A nanobody against a bacterial 3-hydroxyacyl-ACP dehydratase

The target is a bacterial 3-hydroxyacyl-ACP dehydratase, and the binder is a nanobody (VHH). All structures and outcomes here are model predictions, and none has been checked by experiment.

Target sequence: MRLTNGLFIIESIQDTEGGFEAVLRTNPEHPIYKAHFPGSPITPGVCIIQAAGELLEKILNRKLYLKTVKNVKFLSVIIPEEGKKIRYSFSNIAEDENGVKTQVVVSDDSTVYAKISLIFSNERL

Starting nanobody: QVQLQESGGGLVQAGGSLRLSCAASGSLSGFVRWTWYRQAPGKQREWVATMSSSGSTSYASSVEGRFTLSRDNAKNTVYLQMNSLKPEDTAVYYCNLFLNIDHYWGQGTQVTVSS

Predicted structure:
Amino acid sequence: MRLTNGLFIIESIQDTEGGFEAVLRTNPEHPIYKAHFPGSPITPGVCIIQAAGELLEKILNRKLYLKTVKNVKFLSVIIPEEGKKIRYSFSNIAEDENGVKTQVVVSDDSTVYAKISLIFSNERL
Amino acid sequence: QVQLQESGGGLVQAGGSLRLSCAASGSLSGFVRWTWYRQAPGKQREWVATMSSSGSTSYASSVEGRFTLSRDNAKNTVYLQMNSLKPEDTAVYYCNLFLNIDHYWGQGTQVTVSS
């Protein structure tokens, strides 16, 4: 299962104490890394946010439109590597017929890459 | 391959009750999320209720207080208890199971609430 046109691949989803967590594999072959940046691939912050939305869309089976990005912190760069895995941990998930709110931590065993609070709507803005 | 079997729909007078069931074939090991949707003629499919993998429930505001999700893990079955039914609850009700990384759908069961 692909995210952001093949930037990440979903490997598994698991329950956590506060919600759920997706394990993703990075893709150093993604075309975006030719432009961002030549010789120094770095995952764009907007793609990190977009992947969170796509994960929720797939898991929740609903079309989501980003309404608000709150309390966003990009704490470390995600450098893609063959076989590298990262985790998207979703917590404080609130769903209703109008949308979804959640907090997201992007990390691996040694590094926290991002902490983001997101609000999505089921309807176009 | 998981297959879902929905049952319990039918015709009921306003104020009545129905209990929908959605039974899954096969193993439900791992991350499991159950959702009921409904679709009235000429309308978009709308979310009704969800049970998370941990068992937490959430409901659309139009049904909260009247509908209750529950599950029987031994039977791989989720239930939607629908009380105080209204004519606007008339729809085909669909069960969706998210298992690990895939969605599975039932064929739908008709609920008709007459005034």
């Amino acid at each position: 299962m692909r995210l952001t046109n093949g930037l990440f691949i979903i490997e598994s989803i698991q329950d956590t104490e506060g919600g759920f967590e997706a394990v993703l594999r990075t893709n150093p072959e993604h075309p975006i890394y030719k432009a961002h940046f030549p010789g120094s691939p770095i995952t764009p912050g907007v793609c990190i946010i977009q992947a969170a939305g796509e994960l929720l869309e797939k898991i929740l089976n609903r079309k989501l439109y980003l309404k608000t990005v709150k309390n966003v912190k990009f704490l470390s760069v995600i450098i893609p590597e063959e076989g590298k895995k990262i985790r998207y941990s979703f917590s404080n998930i609130a769903e209703d017929e109008n949308g979804v709110k959640t907090q997201v931590v992007v990390s691996d065993d040694s590094t926290v890459y991002a902490k983001i609070s997101l609000i999505f709507s089921n309807e176009r803005l | 391959q998981v297959q879902l079997q929905e049952s319990g729909g039918g015709l009921v007078q306003a104020g009545g009750s129905l209990r929908l069931s959605c039974a899954a074939s096969g193993s439900l090991s791992g991350f499991v999320r159950w959702t009921w949707y409904r679709q009235a003629p000429g309308k978009q499919r709308e979310w009704v209720a969800t049970m998370s993998s941990s068992g937490s429930t959430s409901y659309a505001s139009s049904v909260e207080g009247r509908f209750t999700l529950s599950r029987d893990n031994a039977k791989n079955t989720v239930y939607l208890q629908m009380n105080s039914l209204k004519p606007e609850d008339t729809a085909v009700y669909y069960c969706n199971l998210f298992l690990n990384i895939d969605h599975y759908w039932g064929q739908g069961t008709q609920v008709t609430v007459s005034s």

Residues are numbered sequentially along each chain, without an antibody numbering scheme. The starting design lies across a target helix and its neighbouring strands. Phe31 in CDR1 rests against the target's Ile13, Gln14, Asp15, Phe20 and Ile59, while Phe98 and Ile101 in CDR3 also meet Ile13. The binder's Arg33 forms a salt bridge with Glu95, Ser53 hydrogen-bonds to Asp15, and His103 to the backbone of Lys58. From the framework, Tyr37 and Trp105 reach the target's Asn61, and Trp47 and Ser61 reach Glu97.

1. F31W + F98Y comes out far behind the starting design in the prediction. Both binder phenylalanines lay against the target's Ile13 and Ile59, and the variant cannot be placed reliably. A larger ring or an added hydroxyl may fit poorly on this nonpolar patch, but the two effects cannot be separated.

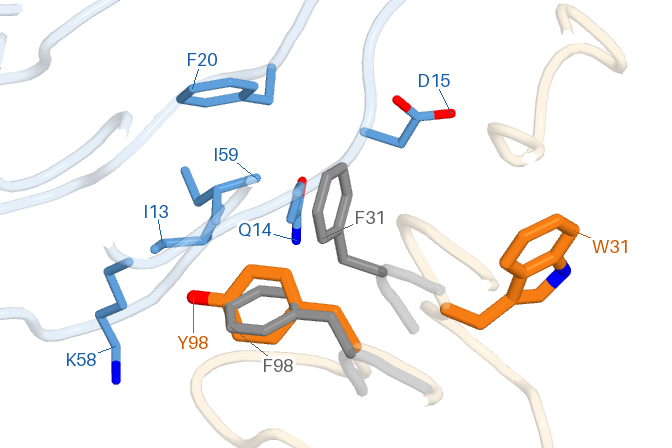
F31W + F98Y near the target's Ile13, Phe20 and Ile59, with old side chains gray, new ones orange and target residues blue. Dashes in these pictures mark polar contacts in a single prediction; the discussion ignores those that don't recur across predictions.

2. F31N + S58T also falls far behind, with no dependable binding mode. The binder's Ser58 only grazed the target's Glu95, whereas Phe31 covered a broad hydrophobic surface. Trading that ring for a small amide is the likelier cause.

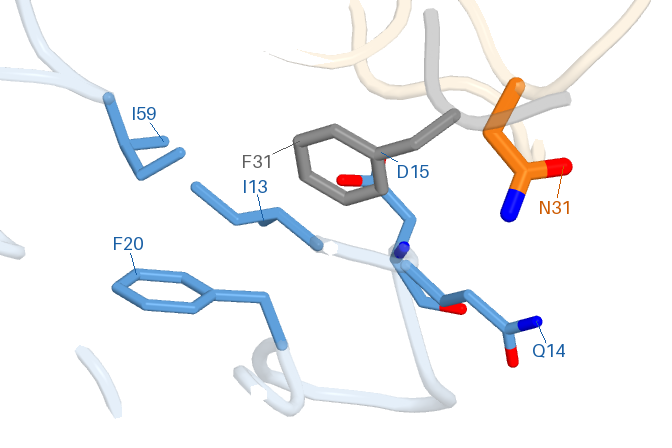
F31N beside the target's Ile13, Phe20 and Ile59.

3. With S58F + L99A, the variant comes out ahead in the prediction. The binder's new Phe58 spreads over the target's Ile93, Ala94 and Glu95, plausibly burying surface that serine left open. Position 99 has no lasting contact before or after. Elsewhere, the binder's Arg33 gains the target's Ile59 but nears the like-charged Arg62, and Trp105 loses Asn61. Both changes enter the best design so far.

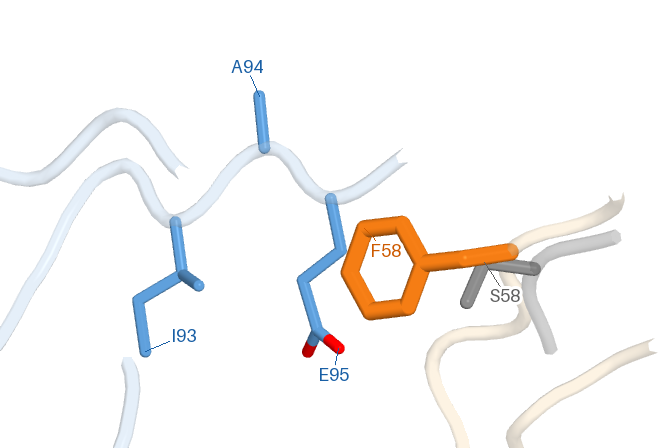
S58F beside the target's Ile93, Ala94 and Glu95.

4. F31Y + R33K comes out behind the best design so far. Tyr31 keeps the ring's contacts and adds a backbone hydrogen bond with the target's Ile13. Lys33 bonds to the backbone of the target's Ile59 but loses the salt bridge to Glu95, while the binder's Phe98 slips off Ile13. These losses may outweigh the new bonds.

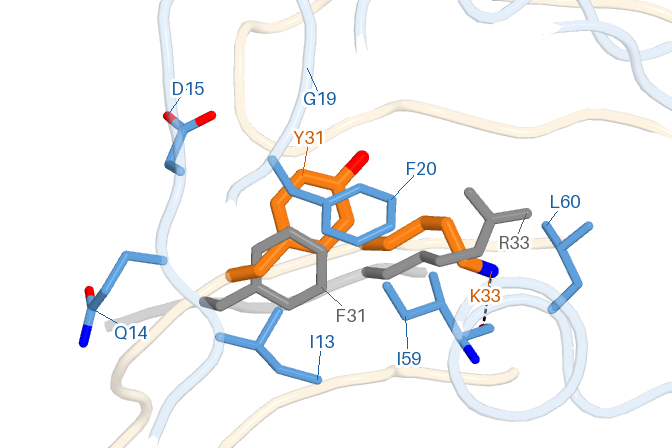
F31Y + R33K among the target's Ile13, Phe20, Ile59 and Leu60.

5. F58N on its own comes out behind. Asparagine gives up the target's Ile93 and Ala94 and only brushes Glu95. This single change supports the inference that the ring at binder position 58 contributes by covering that strand edge.

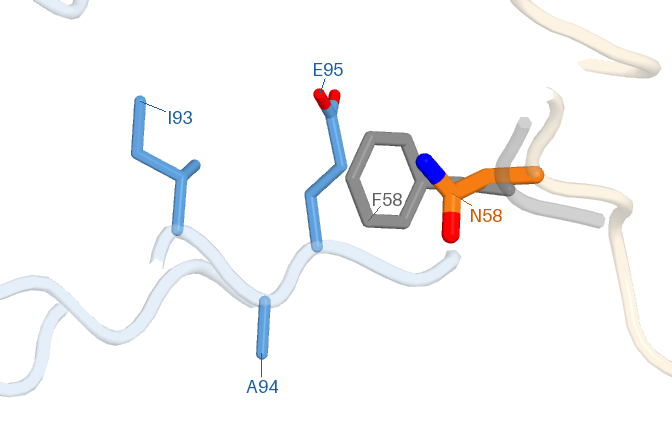
F58N next to the target's Ile93, Ala94 and Glu95.

6. The prediction puts T50R + F58R far behind and finds no trustworthy pose. The binder's Thr50 had only marginal contact with the target's Glu95. Arginines might seem suited to that acid, but this pair removes the ring of Phe58 and may crowd positive charge near the binder's Arg33 and the target's Arg62.

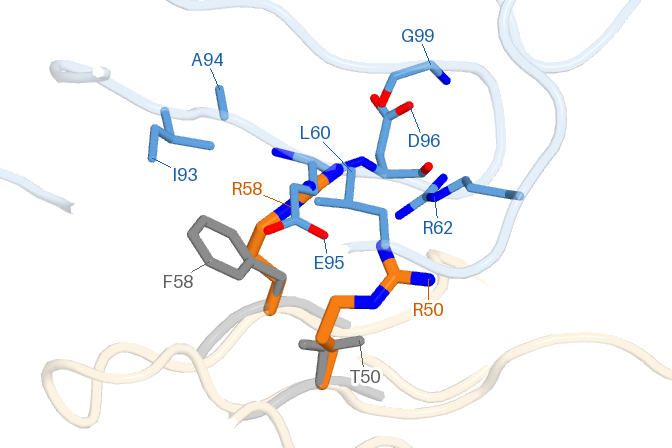
T50R + F58R laid onto the earlier design's pose, near the target's Arg62, Ile93 and Glu95.

7. S54D comes out about level and is not kept. Serine and aspartate alike just skim the target's Asp15, perhaps too loosely for the added negative charge to matter.

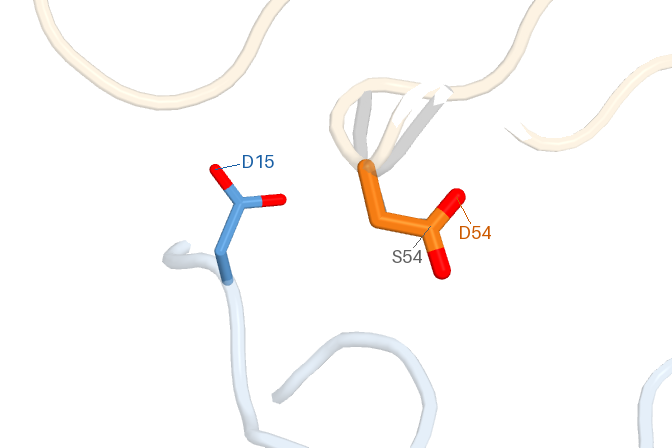
S54D near the target's Asp15.

8. Y59W comes out ahead in the prediction and is carried forward. The binder's tyrosine lightly touched the target's Glu97, and tryptophan grazes both Asp96 and Glu97. Such faint contacts do not explain the gain.

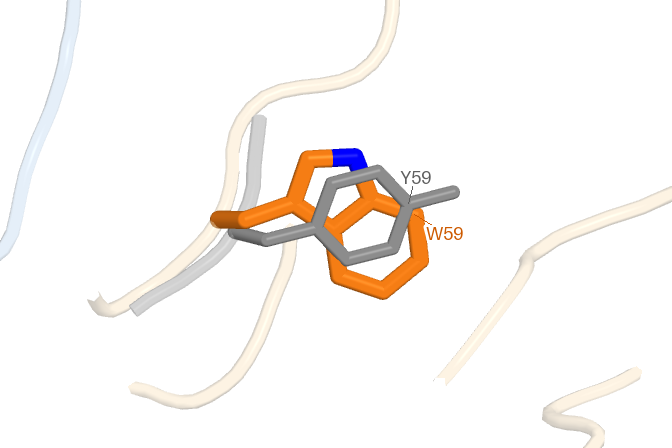
Y59W, with no target residue close enough to be drawn.

9. F58K + F98I lands far behind, and its placement on the target is uncertain. The binder loses two rings at once, one from the target's Ile93 and Glu95, the other from Ile13 and Ile59. Isoleucine is still hydrophobic, but may lack the reach of Phe98.

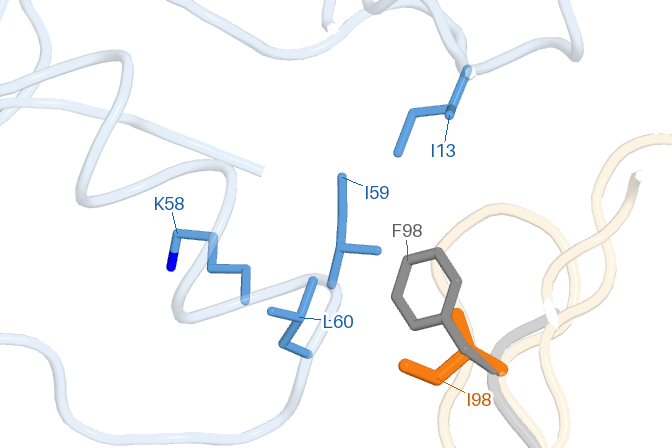
F98I laid onto the earlier design's pose, near the target's Ile13 and Ile59.

10. T50K + F58L likewise comes out far behind, without a reliable pose. Leucine offers the target's Ile93 less surface than the ring did, and lysine adds length and charge where Thr50 scarcely met Glu95. Either could be responsible.

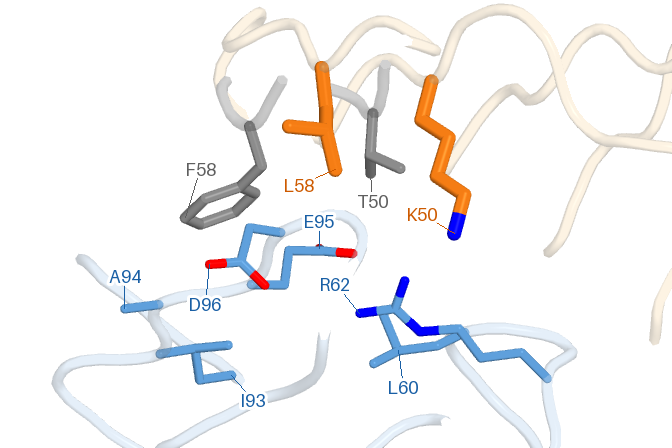
T50K + F58L near the target's Arg62, Ile93 and Glu95.

11. F31D alone puts the variant far behind, and no convincing complex forms in the model. The binder's ring lay on the target's Ile13, Gln14, Phe20 and Ile59. Aspartate would bring a charge onto that largely nonpolar surface, close to the acidic Asp15, and the result points to Phe31 as an anchor.

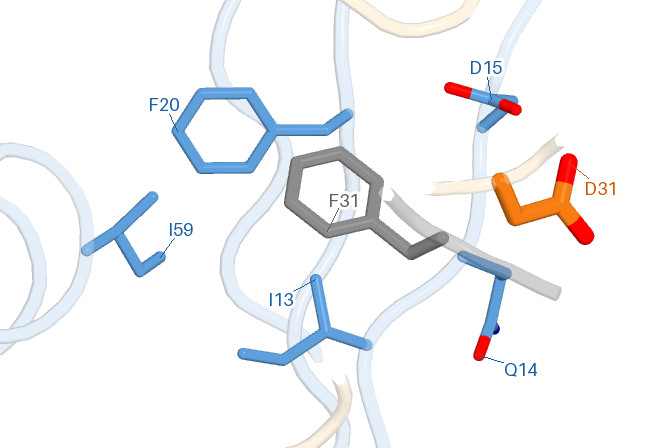
F31D laid onto the earlier design's pose, among the target's Ile13, Asp15, Phe20 and Ile59.

12. F31Y + H103R comes out far behind in the prediction. Tyr31 again adds a backbone bond with the target's Ile13. Arg103 keeps histidine's contacts with the target's Lys58 and Asn61 and adds a bond to the backbone of Ile59. The contacts leave the drop unexplained, and show that more hydrogen bonds need not mean a better predicted design.

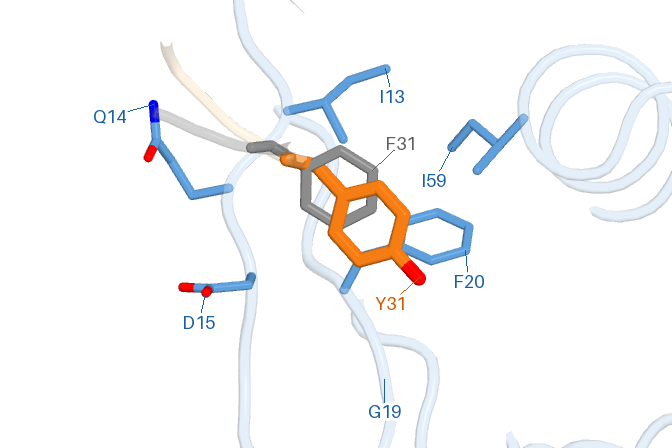
F31Y beside the target's Ile13, Asp15, Phe20 and Ile59.

13. R33L + F98I trails far behind, with no settled pose. Leucine cannot reproduce the salt bridge from Arg33 to the target's Glu95, and isoleucine again replaces the ring over Ile13 and Ile59. How the cost divides between them is unknown.

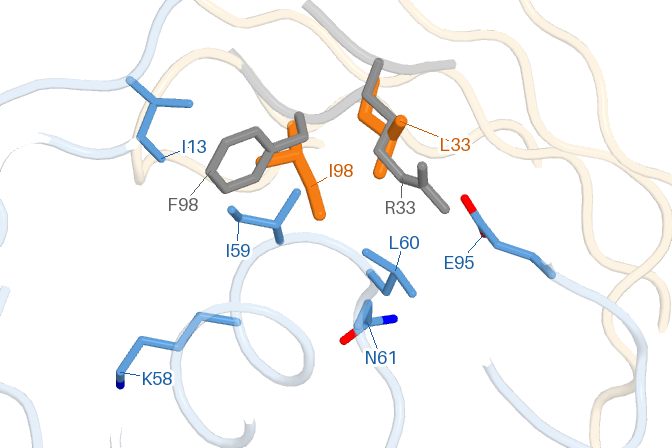
R33L + F98I laid onto the earlier design's pose, near the target's Ile13, Ile59 and Glu95.

14. For S53H + H103E the prediction is again far behind, and the model cannot dock the variant with confidence. Ser53 bonded to the target's Asp15, and His103 to the backbone of Lys58. Histidine may be too bulky for the first site, while glutamate cannot ordinarily donate a hydrogen bond to a backbone carbonyl at the second.

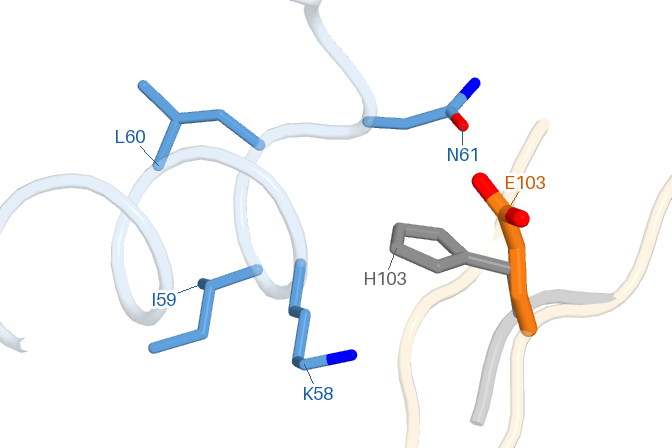
H103E laid onto the earlier design's pose, beside the target's Lys58 and Asn61.

15. N100D + I101L comes out ahead, and both changes join the best design so far. Binder position 100 makes no persistent contact in either form. Ile101 had come to rest on the target's Met1 and Ile10, whereas Leu101 covers Ile10 and Ile13, extending the cluster around Phe31 and Phe98. That shift is a plausible reason, though Asp100 may also contribute.

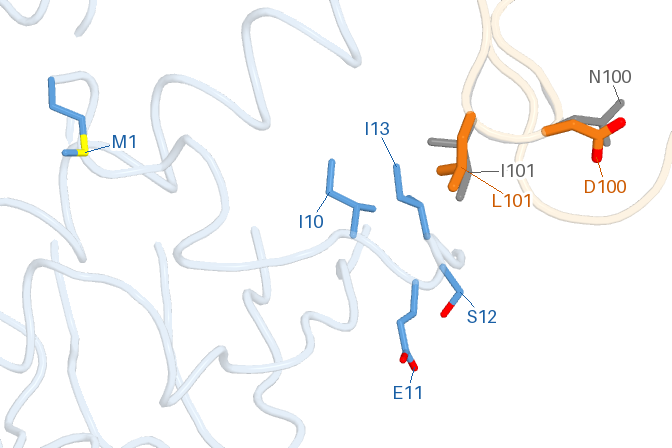
N100D + I101L near the target's Met1, Ile10 and Ile13.

16. S52A leaves the prediction about even and is not adopted. Neither side chain stays in contact with the target, so the hydroxyl appears dispensable.

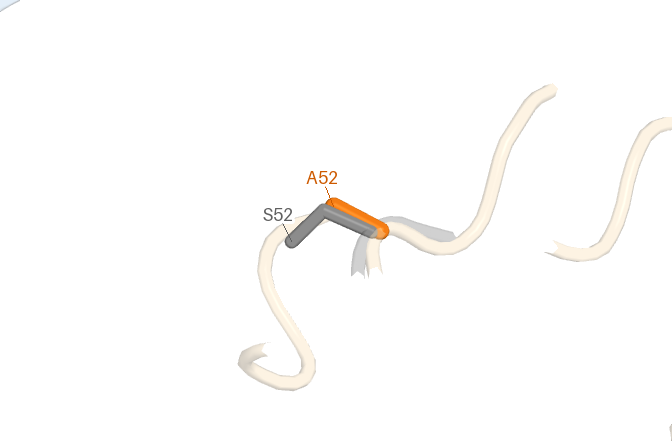
S52A, with no target residue near enough to show.

17. F58K + L101I comes out far behind. The binder's new lysine bonds to the backbone of the target's Ile93 and still meets Glu95, but loses the ring's packing against Ile93. Ile101 keeps the target's Ile13 while exchanging Ile10 for Met1. Poorer nonpolar packing at either site could account for the fall.

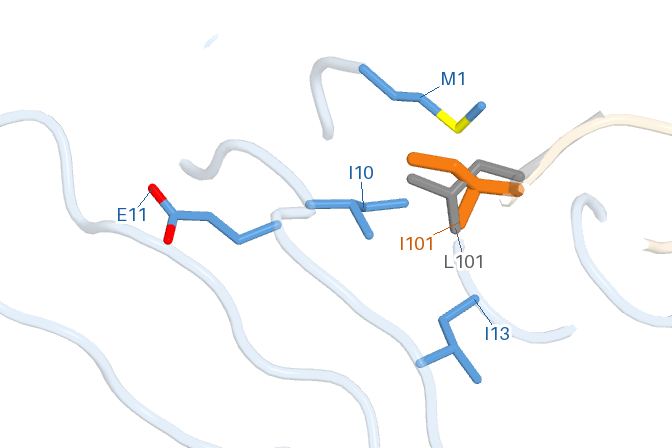
L101I beside the target's Met1, Ile10 and Ile13.

18. T50N comes out behind in the prediction. Both residues only skirt the target's Glu95, so the contacts give no clear reason. Threonine's branched side chain may suit the binder's own strand better.

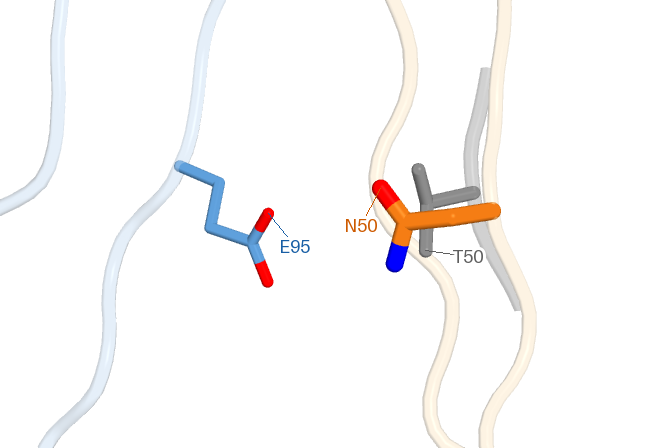
T50N near the target's Glu95.

19. F31W + S54Y comes out far behind. Trp31 keeps the phenylalanine's contacts and adds a hydrogen bond to the target's Asp15. Tyr54 leans on Gly19 but loses the backbone bond that Ser54 makes to Asp15 in the best design so far. The extra bulk may strain the fit, though neither change is isolated.

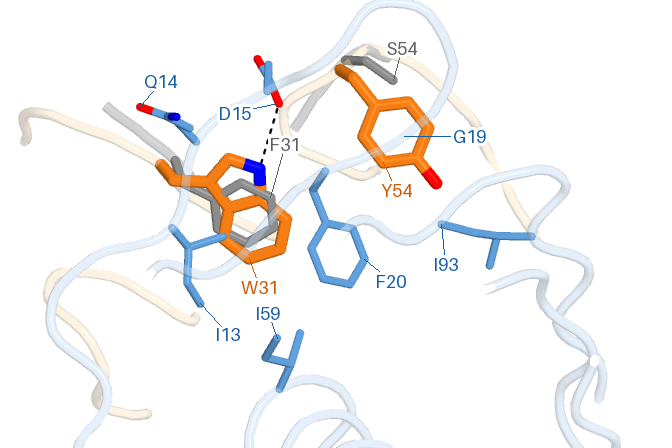
F31W + S54Y near the target's Ile13, Asp15, Gly19 and Phe20.

The best design overall is that of variant 15, carrying S58F + Y59W + L99A + N100D + I101L. It comes out far ahead of the start in the prediction, with a confidently modelled interface.

Final nanobody: QVQLQESGGGLVQAGGSLRLSCAASGSLSGFVRWTWYRQAPGKQREWVATMSSSGSTFWASSVEGRFTLSRDNAKNTVYLQMNSLKPEDTAVYYCNLFADLDHYWGQGTQVTVSS

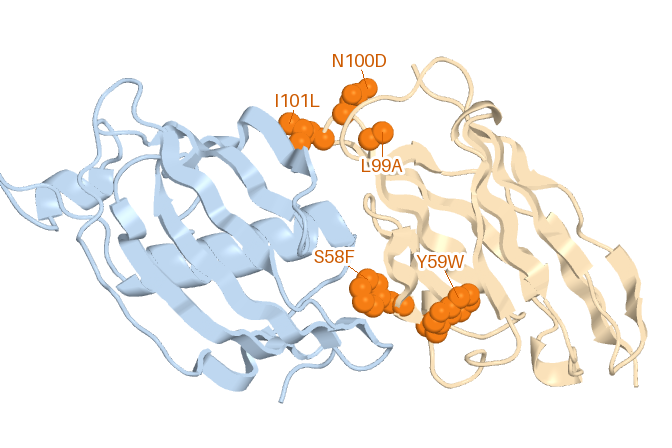
The final complex, with the target pale blue, the binder pale orange and side chains that differ from the start as orange spheres.

The predictions favor a binder that covers two nonpolar areas. Around the target's Ile10, Ile13, Phe20 and Ile59, they favor phenylalanines at binder positions 31 and 98 and leucine at 101. Over the target's Ile93 and Glu95, they favor phenylalanine at 58. The evidence is most direct for 31 and 58, which were each changed alone. Tryptophan at binder position 59 is also preferred, for no clear structural reason.

Around these areas, the favored design keeps polar partners: Arg33 for the target's Glu95, Ser53 and Ser54 for Asp15, His103 for the Lys58 backbone, Tyr37 for Asn61 and Ser61 for Glu97. Binder position 52 tolerates alanine and 54 tolerates aspartate, while 50 does best as threonine among the residues tried. The predictions argue against replacing the interface phenylalanines with polar or charged residues. Variants with a larger ring at 31, or added positive charge at 50 or 58, also fall behind, even where they gain a hydrogen bond.